Interviewer: What is the target here?

Designer: It is a DUF5405 family protein from Enterobacterales, and the stretch used may be only one domain of it. "DUF" marks a domain of unknown function.

Interviewer: For readers following along, here is the target sequence: MRLDIDDRYAITRYKDDYVLNAITSGEHGEPRLAVLAIYQTRVELVSDLLNHATRRAGLADIPALIAETQRLAELCQRAFALPTL

Interviewer: The binder is a nanobody, a single antibody domain, numbered straight along the chain as shown. This is the starting sequence: QVQLVESGGGSVQAGGSLRLSCAASGSISDMKAMAWFRQAPGKGREGVAVIFRNKIYDDAVKGRFTISQDNAKNTLYLQMNSLKPEDTAMYYCAAISYADSKRPGISLADLPYWGQGTQVTVSS

Computed backbone of the complex, before any changes:
Amino acid sequence: MRLDIDDRYAITRYKDDYVLNAITSGEHGEPRLAVLAIYQTRVELVSDLLNHATRRAGLADIPALIAETQRLAELCQRAFALPTL
Amino acid sequence: QVQLVESGGGSVQAGGSLRLSCAASGSISDMKAMAWFRQAPGKGREGVAVIFRNKIYDDAVKGRFTISQDNAKNTLYLQMNSLKPEDTAMYYCAAISYADSKRPGISLADLPYWGQGTQVTVSS
């Protein structure tokens, strides 16, 4: 089971681990996941996703930051319910 | 200070097998995570397999490559089966110890210890 954060990153779950992946292209152009980080706890996952939202939106665009934070919160709830791979 | 030295690279025909070894100067039981990376010419370095709490593989190598450790020999392995020309790359061993870790999880961008690499070349 896979949850895309945006067009560049996806979260997968393997047993008790949450895995952050880059979405890349394989040799024939097919989408492929490359592991970037492995989170042991839900708090660690949420913390890194919120940092991602801050980098994307920037502090000068507060409405965009709020919207991205709300979107990522919903993704976190779904990620916590993912079946193991 | 941990030193990592890879070996076992070489040339092989497609469909063949190789086993890479990574010898560590410190005990591998002190490593929080160990990993294999590879870099093909003109491309960025990418993770191949990681051993942390679980063994996690890049999609391109699932079912063909196996990461393992032998604590008695203080060595990390990568068994590579059904090799393809696209597996041609310099392969690197990397690690982070519990003493160096500042968070519960790991980031593959933040591994502090790296070997010098071993070349794997797969011909058609």

Interviewer: Where on the target does it sit?

Designer: Mostly along a strand, R32 to Y39, with D17 and its neighbours on one side and a helix carrying E44 and D48 on the other. The strand offers greasy side chains such as V35, L36 and I38, plus free backbone groups. R32 is the positive spot; D17, E27, E44 and D48 are negative. The binder's CDR2 loop covers D17, R32 and I38, while its CDR3 loop runs along V35 to I38 and reaches the helix.

Interviewer: How far can we trust the comparisons?

Designer: The structures and the verdicts are both a prediction model's reading of the interface; nothing here has been measured at the bench. Whether any of these designs really binds is unknown.

Interviewer: Start with F52H, in CDR2. What does swapping that phenylalanine for histidine do?

Designer: The mutant is expected to bind about as well as the start, so the working design stays as it is. The binder's F52 packs against the target's I38, and H52 makes no steady contact. Meanwhile the neighbouring I56 picks up Y14 and V19, which may offset the loss, although I106 also lets go of I38.

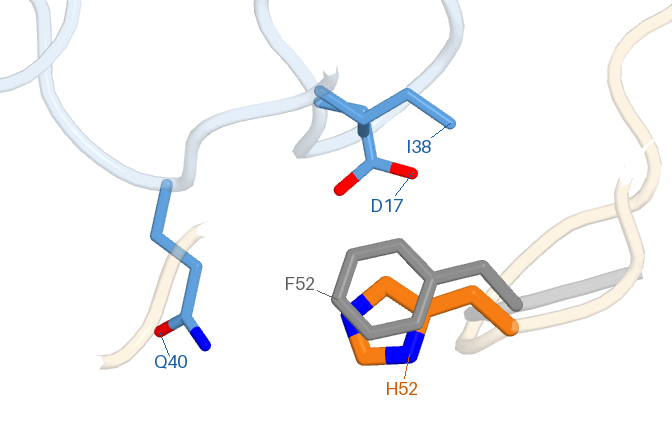
F52H in close-up, with the old side chain in gray, the new one in orange and the target's D17, I38 and Q40 in blue. In every panel, a dashed line is a polar contact in that particular model; the text goes by what most predictions agree on, which may be fewer bonds.

Interviewer: Next is I106L in CDR3, one greasy side chain for another.

Designer: No real change is predicted, and the replacement is not carried forward. I106 pairs with the target's I38 backbone to backbone and also packs on its side chain. L106 keeps the backbone pairing but loses the packing, and N54 loses its touch on K15. Leucine is about as large and as oily as isoleucine, which probably explains the small effect.

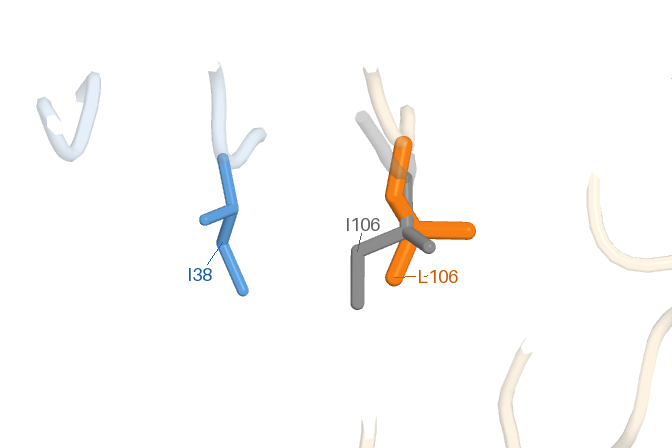
I106L beside the target's I38.

Interviewer: R103K keeps the positive charge, also in CDR3. Does the helix notice?

Designer: Hardly: the two are expected to be equally strong binders, and R103 stays. The arginine forms salt bridges with both E44 and D48 on the target, while K103 holds only D48. Keeping a positive charge near two acids is the likely reason so little changes.

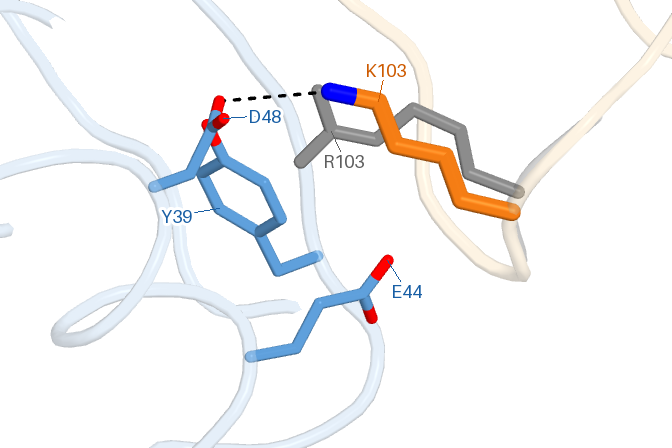
R103K facing the target's Y39, E44 and D48.

Interviewer: And R53N, back in CDR2, which gives up a charge?

Designer: This mutant also comes out level with the working design, which remains unchanged. R53 has a salt bridge to the target's D17 and packs on D17 and Q40. N53 replaces all that with a hydrogen bond to D17, while F52 moves onto Q40. A polar side chain that still bonds to D17 may be enough here.

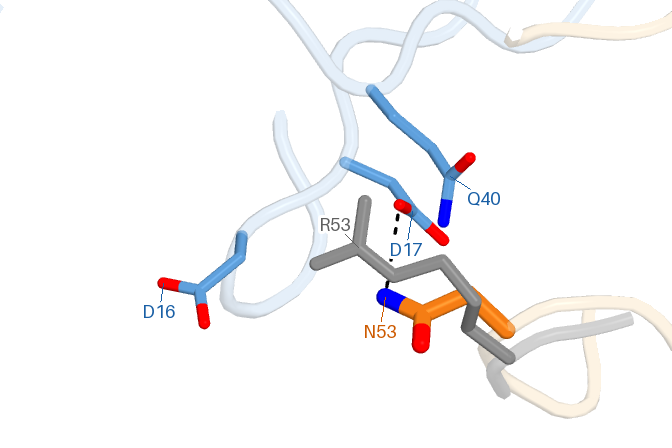
R53N near the target's D16, D17 and Q40.

Interviewer: D58T removes a negative charge from CDR2, one that sits by the target's R32. What happens?

Designer: It is expected to be a stronger binder, so T58 joins the working design. D58 makes a salt bridge with R32. T58 gives that up, and E46 loses its own salt bridge to R32, but the threonine side chain now hydrogen-bonds to the backbone of L33. Elsewhere, F52 reaches Q40, R53 bonds to the backbone of D16, and I56 packs on V35. A small, neutral, polar side chain may simply suit the strand better than a charged one, which must shed more water.

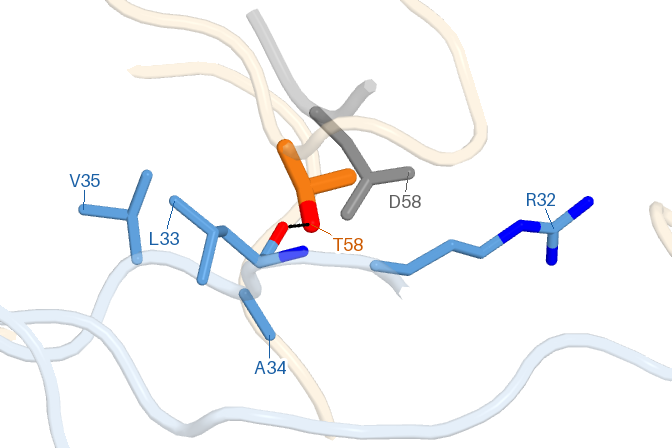
D58T beside the target's R32, L33, A34 and V35.

Interviewer: With T58 in place, R103G strips position 103 down to glycine. How does that do?

Designer: A weaker binder is expected, and R103 stays. The salt bridges to the target's E44 and D48 both disappear, leaving G103 with only a glancing touch on E44. K103, tried earlier, kept a charge and held level, so the missing positive charge is the likely culprit.

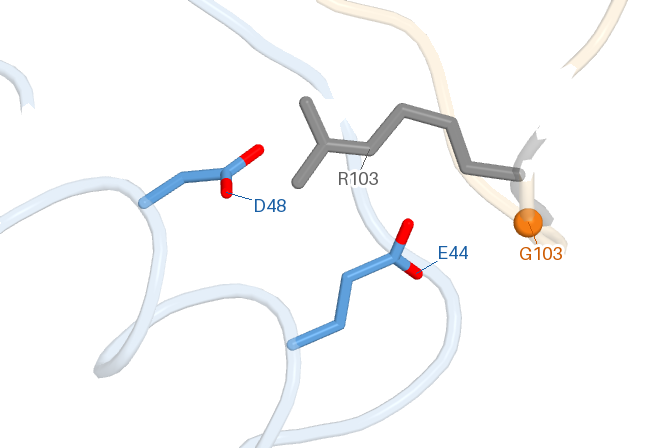
R103G opposite the target's E44 and D48.

Interviewer: I106G does something similar to the isoleucine. Is the backbone pairing enough by itself?

Designer: Apparently not, since this mutant is predicted to be a far weaker binder and is dropped. G106 still pairs with the target's I38 through the backbone, but the side chain that packed there is gone. I56 and L108 also lose V35, and a new bond from T58 to the backbone of V35 doesn't make up for it. Leucine was tolerated at 106, so the position seems to need an oily side chain of some size.

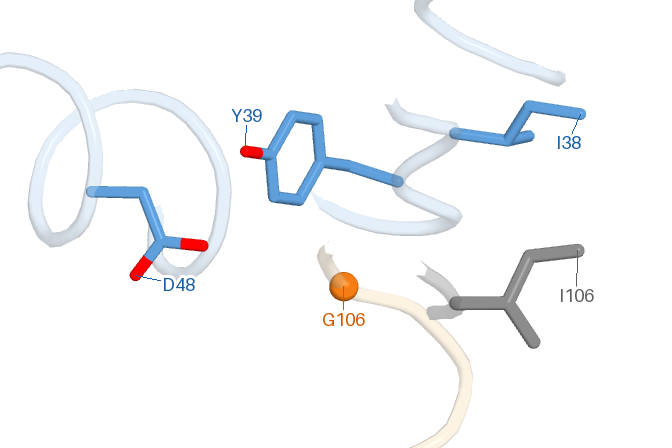
I106G with the target's I38, Y39 and D48.

Interviewer: R53H puts a ring where the arginine was. Better or worse?

Designer: Neither; predicted binding is about the same, and the arginine is kept. In the working design R53 has a salt bridge with the target's D17, a hydrogen bond to the backbone of D16, and packing on Q40. H53 concentrates on Q40, with both a hydrogen bond and packing. As with N53, a polar group that finds a partner seems sufficient.

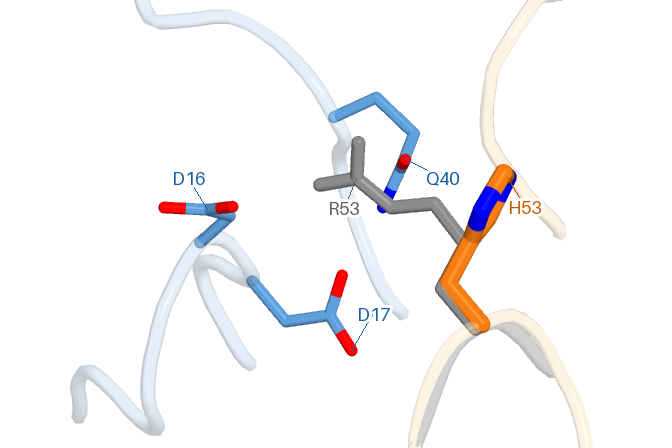
R53H among the target's D16, D17 and Q40.

Interviewer: What about G105E, which adds a negative side chain to CDR3 next to the helix?

Designer: The model expects a weaker binder, so G105 stays. The glycine's backbone hydrogen-bonds to the target's E44. E105 loses that bond and, though it packs on Y39, sits close to E44 and D48, where like charges repel. R103 also loses its salt bridge to D48. New contacts from E86 to E27 and from P104 to Q40 don't rescue it.

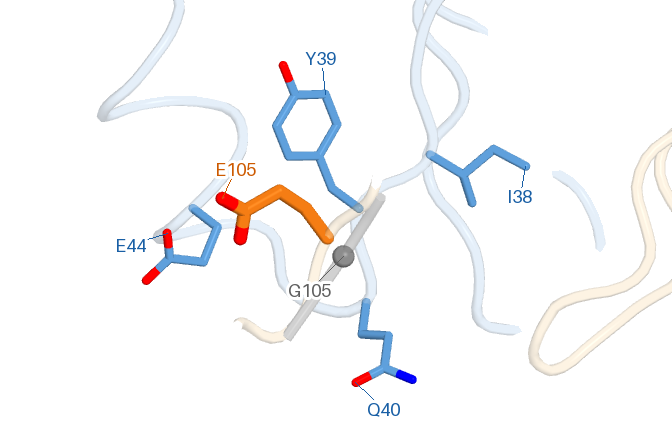
G105E near the target's I38, Y39, Q40 and E44.

Interviewer: S107M trades a small polar residue in CDR3 for a long oily one. Does that help?

Designer: Yes, it is expected to be a stronger binder, and M107 joins T58 in the working design. S107 only grazes the target's L36 and A37, whereas M107 packs properly on A37. The cost is F52's contact with Q40 and R53's bond to the backbone of D16. The likely gain is oily surface covering oily surface.

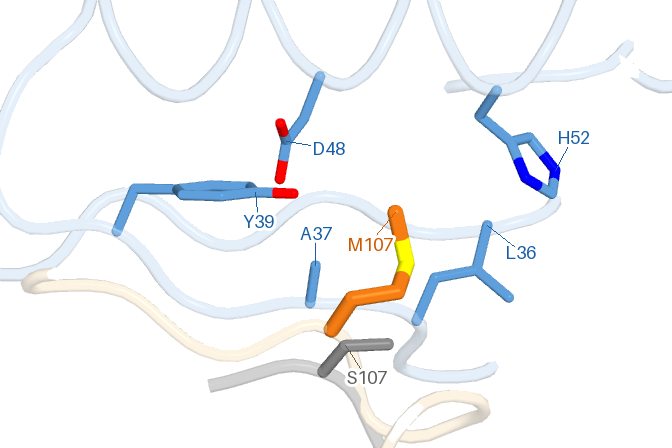
S107M over the target's L36, A37, Y39, D48 and H52.

Interviewer: By the same logic, would P104Y gain from a bigger side chain?

Designer: Here the prediction is a weaker binder, so the proline is retained. P104 packs on the target's E44. Y104 packs on E44 and Q40, adds a backbone hydrogen bond to E44, and F52 regains Q40. On paper that is more contact, so the contacts don't explain the drop.

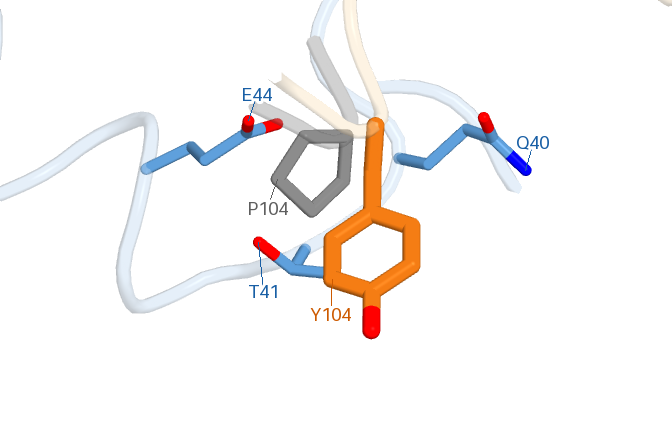
P104Y by the target's Q40, T41 and E44.

Interviewer: L108F enlarges an oily CDR3 residue that already lies against the strand. And that one?

Designer: It too is expected to be a weaker binder, and L108 remains. The leucine packs on the target's V35 and L36 and pairs with L36 through the backbone. F108 keeps all of that and adds I38, but V50 in CDR2 loses its packing on I38. The bulkier ring may be crowding V50 out.

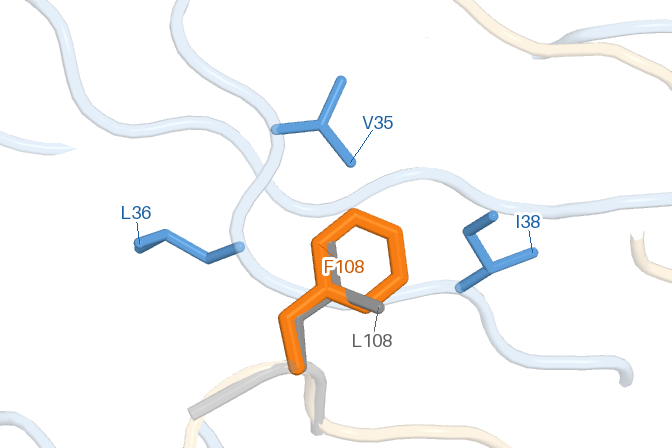
L108F against the target's V35, L36 and I38.

Interviewer: D59Q takes a charge out of CDR2, right next to T58. What changes?

Designer: Very little: predicted strength is about equal, and D59 stays. Both D59 and Q59 pack on the target's R32 and L33, pair with L33 backbone to backbone, and hydrogen-bond to its backbone through the side chain. T58 also gains a bond to the backbone of V35. The negative charge seems dispensable while a polar side chain can make the same bond.

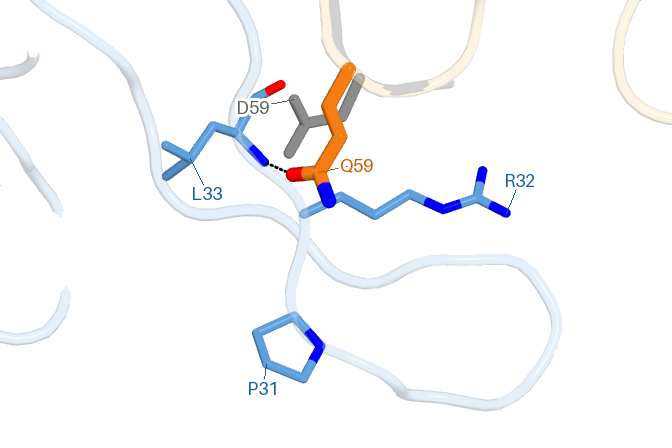
D59Q at the target's P31, R32 and L33.

Interviewer: Then D59K, which reverses the charge?

Designer: A far weaker binder is expected, and the replacement is rejected. K59 has no steady contact with the target, so the packing and both bonds to L33 go, and E86 loses its salt bridge to R32. Since neutral glutamine was accepted, the likely trouble is a positive charge facing the positive R32.

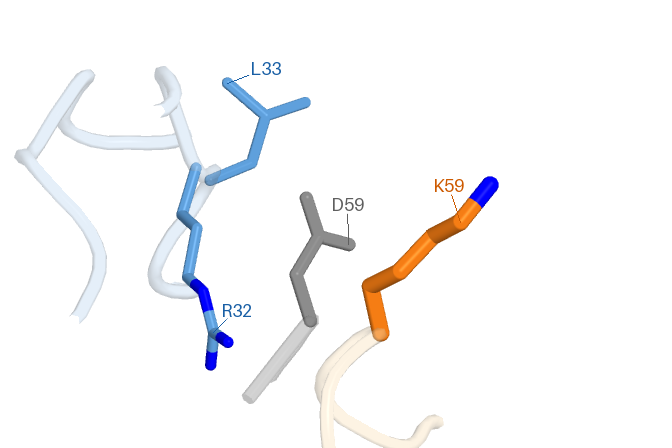
D59K facing the target's R32 and L33.

Interviewer: T58D puts the original aspartate back, now alongside M107. Does its salt bridge pay off this time?

Designer: No, the mutant is predicted to be a far weaker binder, so T58 stays. D58 recovers its salt bridge with the target's R32, as does E46, and F52 touches Q40. But the threonine's bond to the backbone of L33 is lost, along with D59's backbone pairing there and E86's salt bridge to R32. This agrees with the earlier D58T result: the extra charge pairing probably doesn't repay what the strand contacts lose.

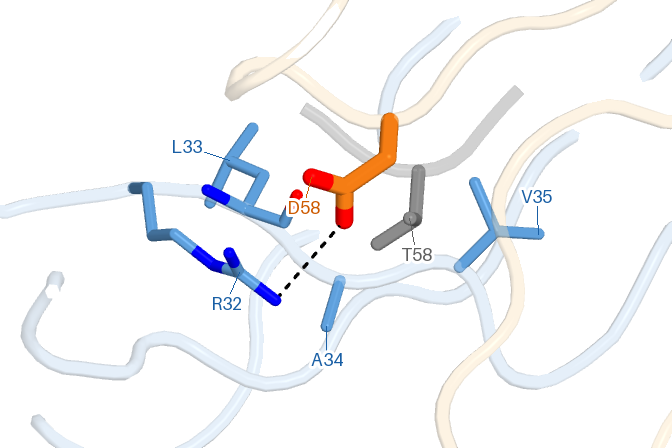
T58D by the target's R32, L33, A34 and V35.

Interviewer: And R53K, which keeps the charge at 53 but changes its shape?

Designer: It is expected to be a weaker binder, so R53 is kept. K53 holds the salt bridge to the target's D17 and the packing on Q40, and F52 adds a touch on Q40, but the hydrogen bond to Q40 goes. That loss may matter, yet N53 did without it and held level in the starting design, so the contacts explain this only in part.

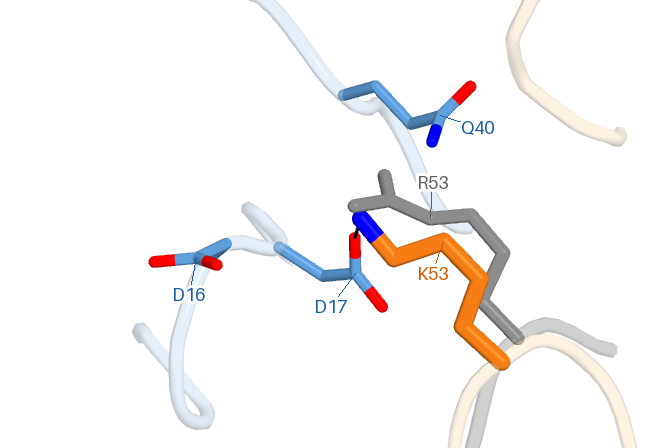
R53K near the target's D16, D17 and Q40.

Interviewer: So where does the working design end up?

Designer: With two replacements, D58T and S107M, and it is expected to be a far stronger binder than the start. The model is moderately confident in the interface.

Interviewer: Here is that final sequence: QVQLVESGGGSVQAGGSLRLSCAASGSISDMKAMAWFRQAPGKGREGVAVIFRNKIYTDAVKGRFTISQDNAKNTLYLQMNSLKPEDTAMYYCAAISYADSKRPGIMLADLPYWGQGTQVTVSS

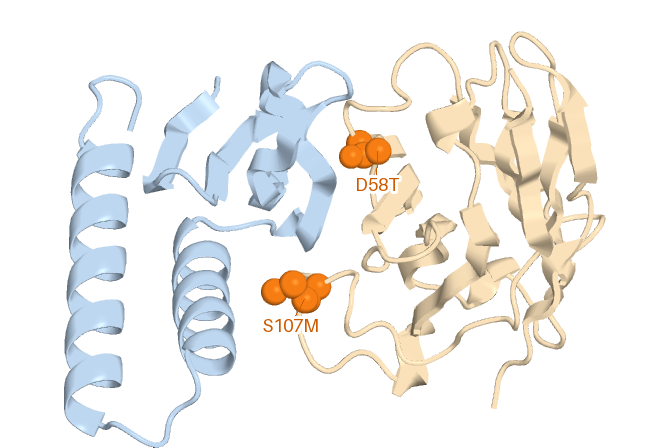
The whole final complex, with the target in pale blue, the binder in pale orange and the side chains that differ from the start as orange spheres.

Interviewer: What, then, does this target want from a binder?

Designer: The predictions favor oily side chains along the strand. Position 106 needs isoleucine or leucine, not glycine; 107 gains from methionine over serine, by A37; and 108 prefers leucine to the larger phenylalanine. V50 and I56 also pack on I38, but neither was varied. F52 looks less critical, since histidine held level there in the starting design.

Interviewer: And the polar positions?

Designer: Beside R32 and L33, threonine is favored over aspartate at 58, a preference seen in both directions. At 59, aspartate or glutamine serves, and lysine is the one to avoid. Position 53 accepts arginine, asparagine or histidine near D17 and Q40, while lysine looks weaker for reasons that are only partly clear. Facing E44 and D48, 103 wants a positive charge, arginine or lysine, rather than glycine.

Interviewer: Anything else to avoid?

Designer: A negative side chain at 105, next to those same acids, where glycine is favored. At 104, proline is favored over tyrosine, even though tyrosine makes more contacts. That is a useful caution: on this target, neither an extra contact nor an extra salt bridge reliably predicts a stronger binder.